Student: This site poses an awkward chemical problem. Arginines 14 and 18 bring positive charge right beside an oily stretch of Leu15, Leu21, Leu22 and Pro23, while His214 and Leu217 line a neighbouring helix. A binder has to satisfy charge and grease at once. The target is a MobA-like NTP transferase domain-containing protein from Tumebacillus, and the binder is a 64-residue helical miniprotein. Here are the two chains I'm starting from.

Target sequence: MIVCVYLAAGLSTRLQGRKLLLPFEGKPLGSWALQAAMKSRVEEIVVVTREEGIPDWMSEFETHATHMSHAPHAPNASNAPHASTPSPRLTCLPSPNSHLGQSHSVIAGVRAAQARGASAVLLLLADQPLVTVEMINRLLDAYQSADPTPPFAAASCEGIARPPCIISQTLFPELLALSGDQGARKLLRAGEGLRLPFDDPLPFFDVDTAEDYHSLLHQTKRV

Starting binder sequence: MKKEISSEDAFKILNEAYENGYDKEEIVDLYEITEFENEKDMDEFFNRMVEIMMKIQEEERKKQ

The predicted pose of the binder on its target:
Amino acid sequence: MIVCVYLAAGLSTRLQGRKLLLPFEGKPLGSWALQAAMKSRVEEIVVVTREEGIPDWMSEFETHATHMSHAPHAPNASNAPHASTPSPRLTCLPSPNSHLGQSHSVIAGVRAAQARGASAVLLLLADQPLVTVEMINRLLDAYQSADPTPPFAAASCEGIARPPCIISQTLFPELLALSGDQGARKLLRAGEGLRLPFDDPLPFFDVDTAEDYHSLLHQTKRV
Amino acid sequence: MKKEISSEDAFKILNEAYENGYDKEEIVDLYEITEFENEKDMDEFFNRMVEIMMKIQEEERKKQ
């Protein structure tokens, strides 16, 4: 089972996690890549956040979301009856230590995925609002059809592997060893894996600053 | 740093921004130059800012 780890607790600049509330095409900026994941073939999504509860930028998904505390197991973790919904299972995971660096968000998400018995994680960034359902599904197809199972399958643009990416449980020890502002890129750069080329750089555009937000607004494409 | 306006003055500008024809970029720029005394004021401003930006975005769609 592949668990999507949706990284929404990262720091950037003065905007910080608040950037996910900024309006883009009538919805919060952080909601777009999550919508793409929800419409994809992924079965479970863990949203890693800085705050407790369900963040305002994902309020449209509130009826699908389950909040998970840091202490106990999710109630009825083996609950198969939830499989009747067409949408992925969506869980919010607070990670207050994510202010200490990007690695803390990744580690929290990977641990939650391990607790769910995940064989791999799909890493998505909440600040990439132009990621598409097609990108996610192509990564899933490439990873799941490969024999033997690859260490990772990553999107690649202009020769650079980056999120969105799928990372096998065989690399979870390396993810759990990240520190500071390190992210998955270290593993993608150094390791052997599948690199799926994408010609269009727009889906990889991330919003960190007000200037990035201005650039996003000037693009003619709809999300 | 380049914070050039008090939160009190920024709130006054923000509350009239829709009627005064501000666009979304100008409102984000207002946030960037505002000096907030605490996180509570910053959060309040940001939430109001998003509400107003949503109104502006809807108005822009009607003109296109």

Tutor: Keep one caution in mind: the structures and outcomes here are all computed, not measured, and real binding may differ. In the starting model, the binder's second helix faces His214, Tyr213 and Leu217, while its third helix runs over Arg18 and the oily stretch. That start is our first parent sequence, and a swap joins it only when the prediction improves.

Student: Begin with the third helix, where binder Phe46 touches target Arg18, Leu21 and Leu22. Is the p.Phe46Trp variant a stronger binder?

Tutor: No, it's predicted to be a weaker binder. The model finds no placement it trusts for this candidate, so the new contacts can't be read. One possible reason is size: tryptophan is bulkier than phenylalanine and may not fit the same spot. Phe46 stays.

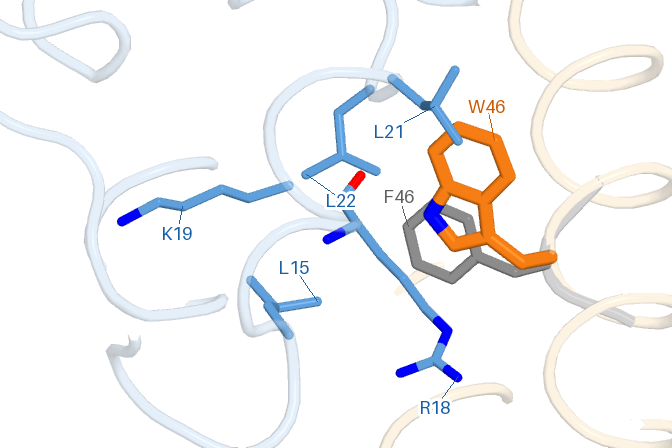
p.Phe46Trp laid onto the earlier design's pose, old side chain gray and new one orange, with target Arg18, Lys19, Leu15, Leu21 and Leu22 in blue. Throughout, dashed lines are the polar contacts of just the one model drawn; a bond that most other predictions lack is treated as absent in the text.

Student: Is the p.Thr34Asp+p.Val50Ile+p.Met54Trp variant worse at binding than the parent sequence?

Tutor: Yes, it's predicted to be worse. In the parent, Thr34, in a loop, bonds through its backbone to target Arg14. On the third helix, Val50 touches Leu21 and Pro23, and Met54 covers Pro23, Gly26 and Lys27. The candidate's placement is uncertain, so nothing shows which of the three swaps does the harm. None is kept.

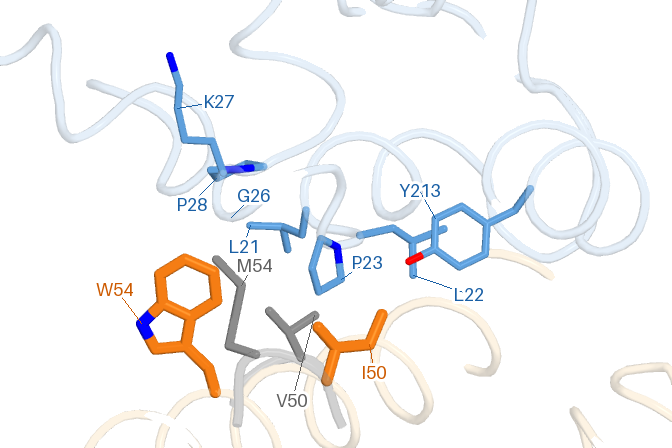
p.Val50Ile and p.Met54Trp laid onto the earlier design's pose, near target Leu21, Leu22, Pro23, Gly26, Lys27, Pro28 and Tyr213.

Student: I'd be much obliged if you could tell me whether p.Glu32Met+p.Met54Tyr improves the affinity of this binder for the target.

Tutor: Yes, affinity is predicted to improve. On the second helix, Glu32 touches target Ala210, whereas Met32 rests against Arg14. Tyr54 keeps Met54's contacts with Pro23, Gly26 and Lys27. An aromatic ring may simply cover that surface better, but the two swaps came together, so neither earns the credit alone. Both enter the parent sequence.

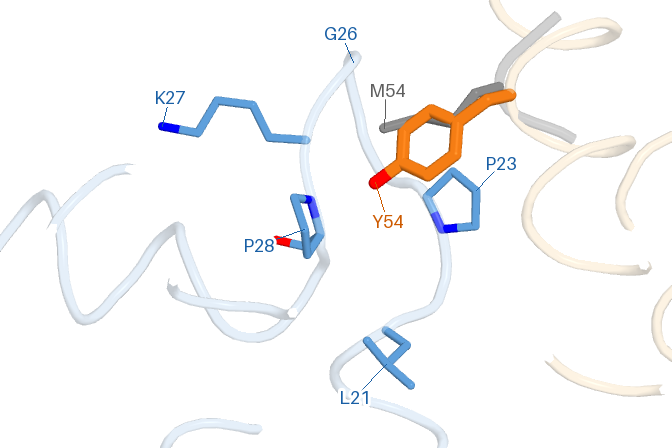
p.Met54Tyr beside target Leu21, Pro23, Gly26, Lys27 and Pro28.

Student: Back to position 46, with a neighbour on the same helix. Is the p.Phe46Leu+p.Met49Gln variant a stronger binder?

Tutor: No, it's predicted to be a far weaker binder. Phe46 meets Arg18, Leu21 and Leu22, while Met49 only grazes Leu22. With the swaps, the model can't place the binder confidently. Leucine is smaller than phenylalanine and has no ring, so it may fill the spot poorly, though the polar glutamine could share the blame. The parent sequence is unchanged.

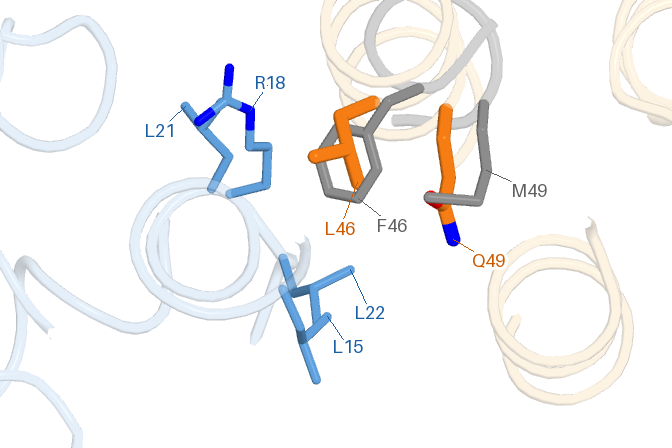
p.Phe46Leu and p.Met49Gln near target Leu15, Arg18, Leu21 and Leu22.

Student: Is the p.Glu25Pro+p.Tyr54His+p.Gln57Trp variant worse at binding than the parent sequence?

Tutor: Yes, worse, by prediction. Glu25, on the second helix, holds target His214 through its backbone and His218 through a further hydrogen bond. Tyr54 covers Pro23, Gly26 and Lys27, and Gln57 touches Glu25 of the target. The new pose is too uncertain to read. Proline has no backbone N–H and tends to disrupt helices, which makes it a plausible culprit, but the three swaps aren't separated. All are dropped.

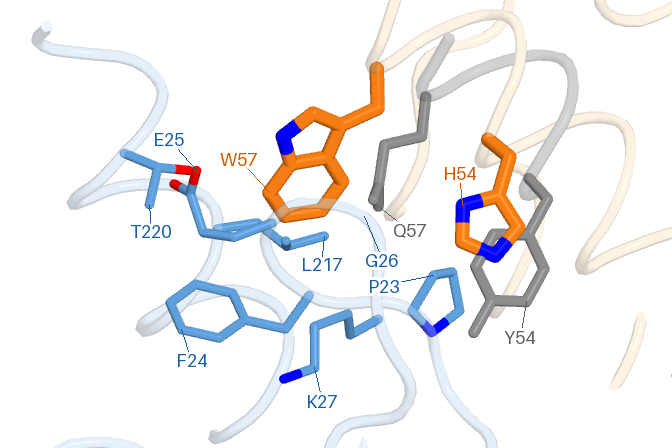
p.Tyr54His and p.Gln57Trp near target Pro23, Phe24, Glu25, Gly26, Lys27, Leu217 and Thr220.

Student: I'd be much obliged if you could tell me whether p.Met42His+p.Asp43Gly+p.Gln57Phe improves the affinity of this binder for the target.

Tutor: No, affinity is predicted to drop a long way. In the parent, Met42 lies on target Arg18, Asp43 forms a salt bridge with that same arginine, and Gln57 touches target Glu25. The model commits to no clear pose for the candidate. Glycine removes a negative charge facing Arg18, which may matter most, but the other two swaps can't be excused. The parent sequence stands.

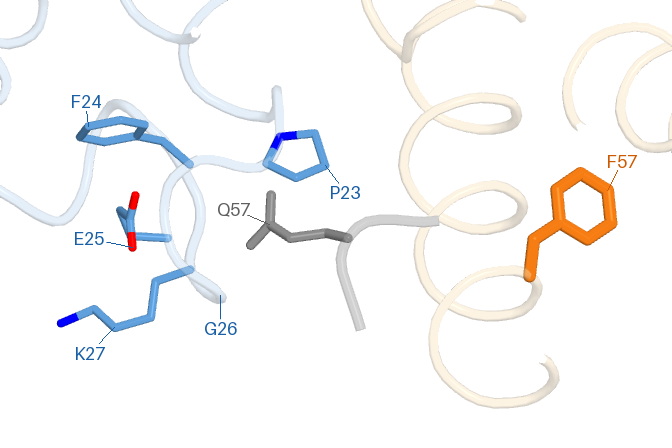
p.Gln57Phe laid onto the earlier design's pose, with target Pro23, Phe24, Glu25, Gly26 and Lys27.

Student: Now the start of the second helix, where binder Lys24 lies against target Leu217. Is the p.Lys24Met variant a stronger binder?

Tutor: Yes, it's predicted to be stronger. Met24 lies on Pro23 instead, and Gln57 gains a side-chain hydrogen bond to the backbone of Gly26. Methionine is uncharged and oily, which probably suits this proline and leucine neighbourhood better than lysine does. This swap was made alone, so the gain is its own, and Met24 joins the parent sequence.

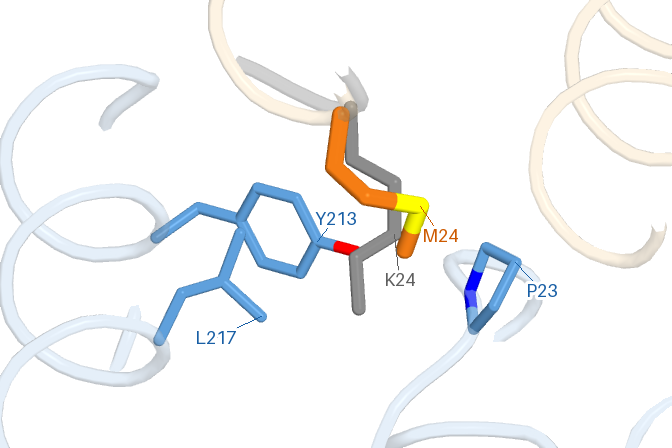
p.Lys24Met beside target Pro23, Tyr213 and Leu217.

Student: Is the p.Asp29Ser+p.Tyr31Met+p.Glu39Pro variant worse at binding than the parent sequence?

Tutor: Yes, far worse, the model predicts. Asp29 loses its hydrogen bond to target His214, and Glu39 its salt bridge with Arg18. Tyr31 had held Arg14 through both backbone and side chain; Met31 makes only slight contact there. Glu25's bonds to His214 and His218 vanish too, as does Phe36's contact with Arg14. Losing two negative charges near basic residues probably hurts, though the share of each swap is unknown. None is carried forward.

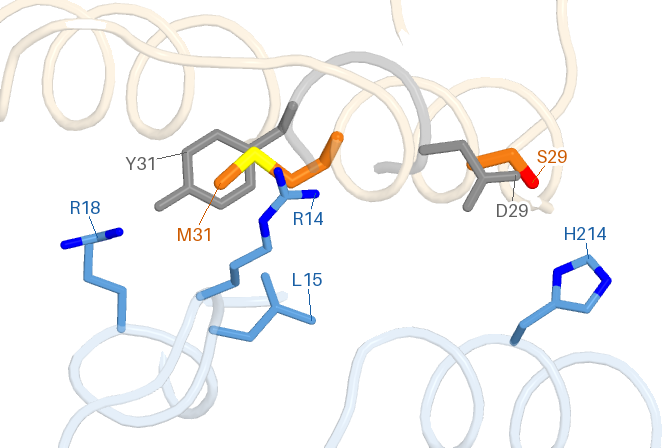
p.Asp29Ser and p.Tyr31Met near target Arg14, Leu15, Arg18 and His214.

Student: I'd be much obliged if you could tell me whether p.Thr34Ser+p.Met42Val improves the affinity of this binder for the target.

Tutor: No, affinity is predicted to hold steady. Ser34 keeps the backbone hydrogen bond to Arg14, as expected when only the side chain changes. Met42 had brushed Arg14 and Arg18; Val42 sits more firmly on Arg18. Elsewhere, Met24 gains Leu217 while Met32 loses Arg14, so small gains and losses may cancel. The parent sequence keeps Thr34 and Met42.

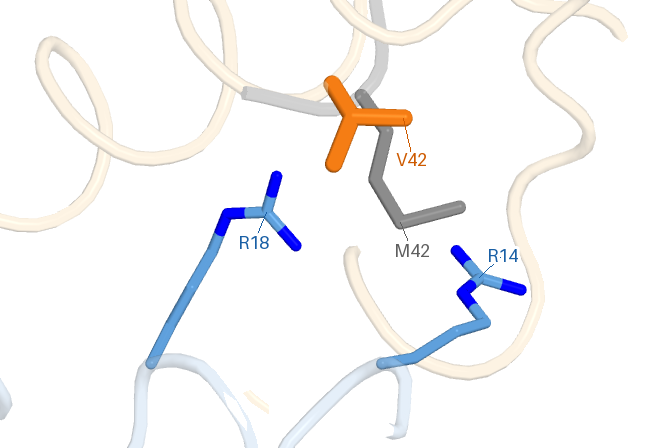
p.Met42Val beside target Arg14 and Arg18.

Student: Is the p.Met42Glu+p.Gln57Trp variant a stronger binder?

Tutor: Yes, a stronger binder is predicted. Glu42 forms salt bridges with both Arg14 and Arg18, where an uncharged methionine could not. Trp57 covers Glu25 and Gly26 of the target, giving up Gln57's hydrogen bond to Gly26. Opposite charges are a natural explanation for part of the gain, but the two swaps aren't separated. Both are carried forward.

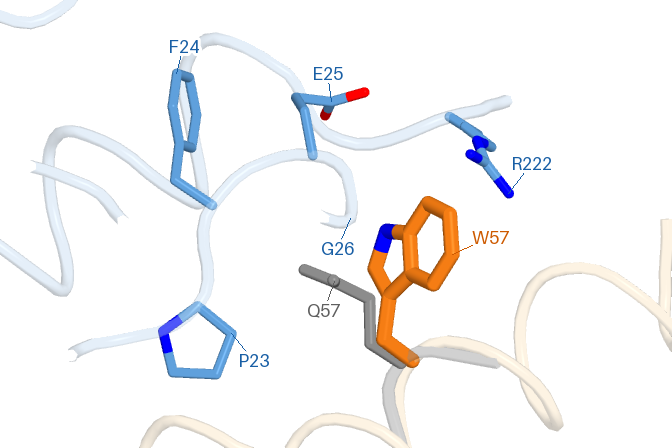
p.Gln57Trp near target Pro23, Phe24, Glu25, Gly26 and Arg222.

Student: Is the p.Val28Leu+p.Thr34Ser variant worse at binding than the parent sequence?

Tutor: No, they're predicted to be comparable. On the second helix, Val28 touches only Tyr213, while the longer Leu28 also reaches Leu22 and Ala210. Ser34 again keeps the backbone bond to Arg14. Tyr31 loses a hydrogen bond to Arg18, which may offset the added oily contact. Neither swap is adopted here.

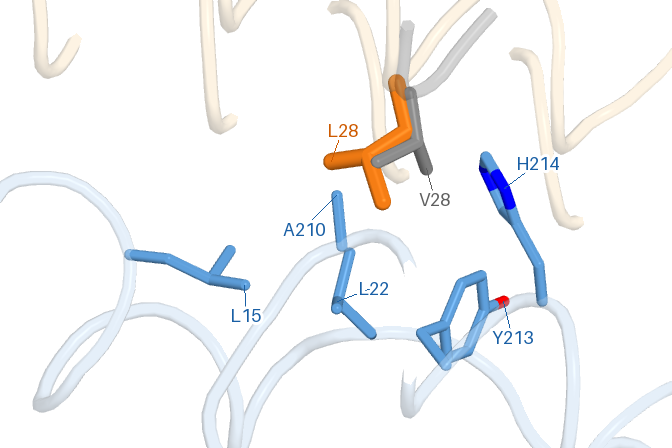
p.Val28Leu near target Leu15, Leu22, Ala210, Tyr213 and His214.

Student: I'd be much obliged if you could tell me whether p.Glu25Ala+p.Val28Leu+p.Tyr31Trp improves the affinity of this binder for the target.

Tutor: Yes, affinity is predicted to improve. Ala25 gives up His218 but keeps its backbone bond to His214. Leu28 again reaches Leu22, Ala210 and Tyr213. Trp31 keeps the backbone bond to Arg14 and spreads over Arg14, Leu15 and Arg18, perhaps because its ring system is larger than tyrosine's. Val50 loses Leu21 and Met53 loses Leu22, so the gain isn't free, nor can it be pinned on one swap. All three join the parent sequence.

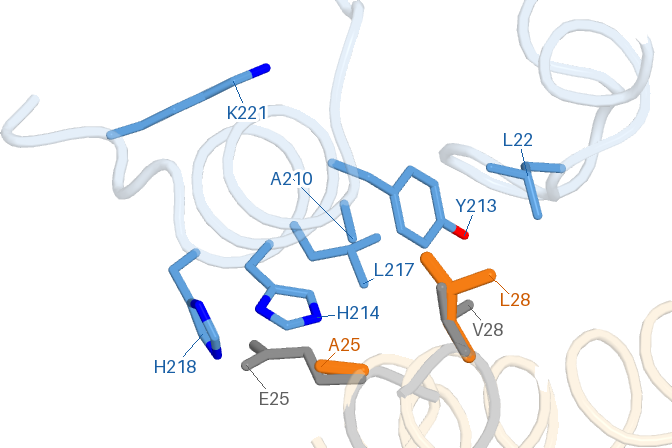
p.Glu25Ala and p.Val28Leu near target Leu22, Ala210, Tyr213, His214, Leu217, His218 and Lys221.

Student: Two acids on the third helix now face target Arg18. Is the p.Glu39Gly+p.Glu42Ala variant a stronger binder?

Tutor: No, a weaker one is predicted. Glu39's salt bridge with Arg18 and Glu42's with Arg14 and Arg18 all disappear, leaving Gly39 and Ala42 in slight contact with Arg18. Met32 gains Leu15 but loses its backbone bond to Arg14. The loss of two negative charges beside two arginines is the likeliest reason. Both glutamates stay.

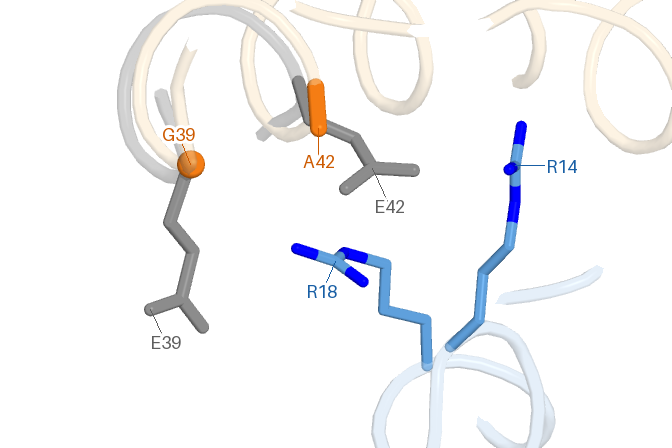
p.Glu39Gly and p.Glu42Ala beside target Arg14 and Arg18.

Student: Is the p.Ala25His+p.Asp29Thr+p.Asn47Val variant worse at binding than the parent sequence?

Tutor: Yes, it's predicted to be far worse. His25 still contacts His214 and bonds to it, but no longer through the backbone. Thr29 loses Asp29's hydrogen bond to His214. Position 47 has no steady target contact before or after. Losing the acid at 29 may contribute, yet these contacts alone don't fully explain so large a fall. The parent sequence is unchanged.

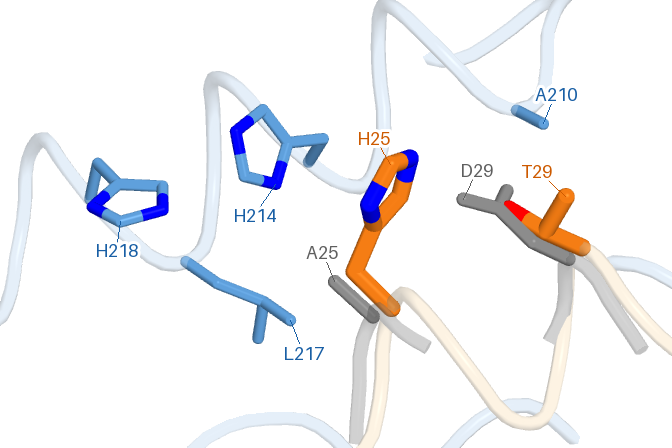
p.Ala25His and p.Asp29Thr near target Ala210, His214, Leu217 and His218.

Student: I'd be much obliged if you could tell me whether p.Ala25Ser+p.Glu42Arg improves the affinity of this binder for the target.

Tutor: No, affinity is predicted to fall sharply. Ser25 keeps Ala25's contacts with His214. Arg42, however, has no steady target contact, and Glu39's salt bridge, Trp31's contact with Arg18 and Met32's backbone bond to Arg14 go as well. Asn47 gains only a hydrogen bond to Arg18. Placing positive charge beside two arginines probably causes repulsion, although Ser25 isn't tested alone. Neither swap is kept.

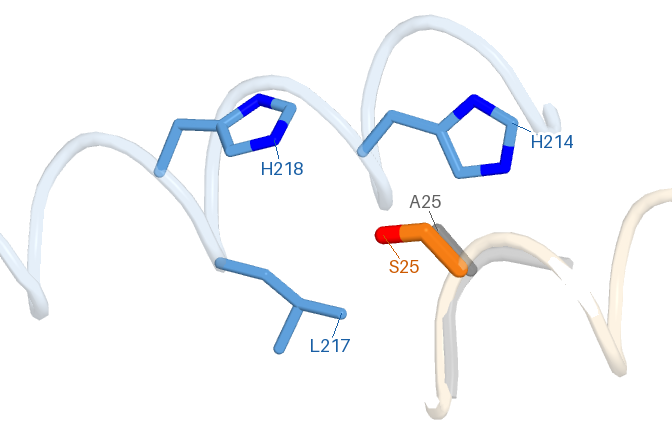
p.Ala25Ser near target His214, Leu217 and His218.

Student: Which sequence is best overall, then?

Tutor: The parent sequence that came out of the p.Glu25Ala+p.Val28Leu+p.Tyr31Trp candidate. It also carries p.Lys24Met, p.Glu32Met, p.Met42Glu, p.Met54Tyr and p.Gln57Trp, and is predicted to bind far better than the start.

Best binder sequence: MKKEISSEDAFKILNEAYENGYDMAEILDLWMITEFENEKDEDEFFNRMVEIMYKIWEEERKKQ

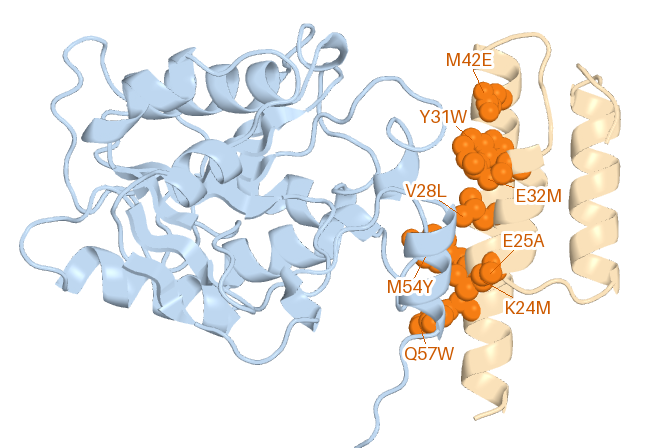
The whole final complex, target pale blue and binder pale orange, with the side chains that differ from the start as orange spheres.

Student: So what does this target want from a binder?

Tutor: The predictions favor negative charge facing Arg14 and Arg18. Glutamates at 39 and 42 and aspartate at 43 supply it, and position 42 gives the clearest hint: glutamate arrives with a gain, while alanine and arginine each come with a loss, always alongside other swaps. Asp29 appears worth keeping for His214, since both sets that removed it fell far.

Over the oily stretch, they favor phenylalanine at 46; tryptophan alone did worse, and leucine failed in company. Methionine at 24 is the best-isolated gain. Leucine at 28 adds contacts, but was neutral when paired only with p.Thr34Ser. Aromatic residues look suited to 31, 54 and 57, though never tested singly, and Trp57 also appeared in a losing set.

At 25, a small alanine that keeps the backbone bond to His214 is compatible with the best design; proline there is a risk. At 34, serine serves about as well as threonine. Above all, avoid stripping the acids that face the arginines, or putting positive charge in their place.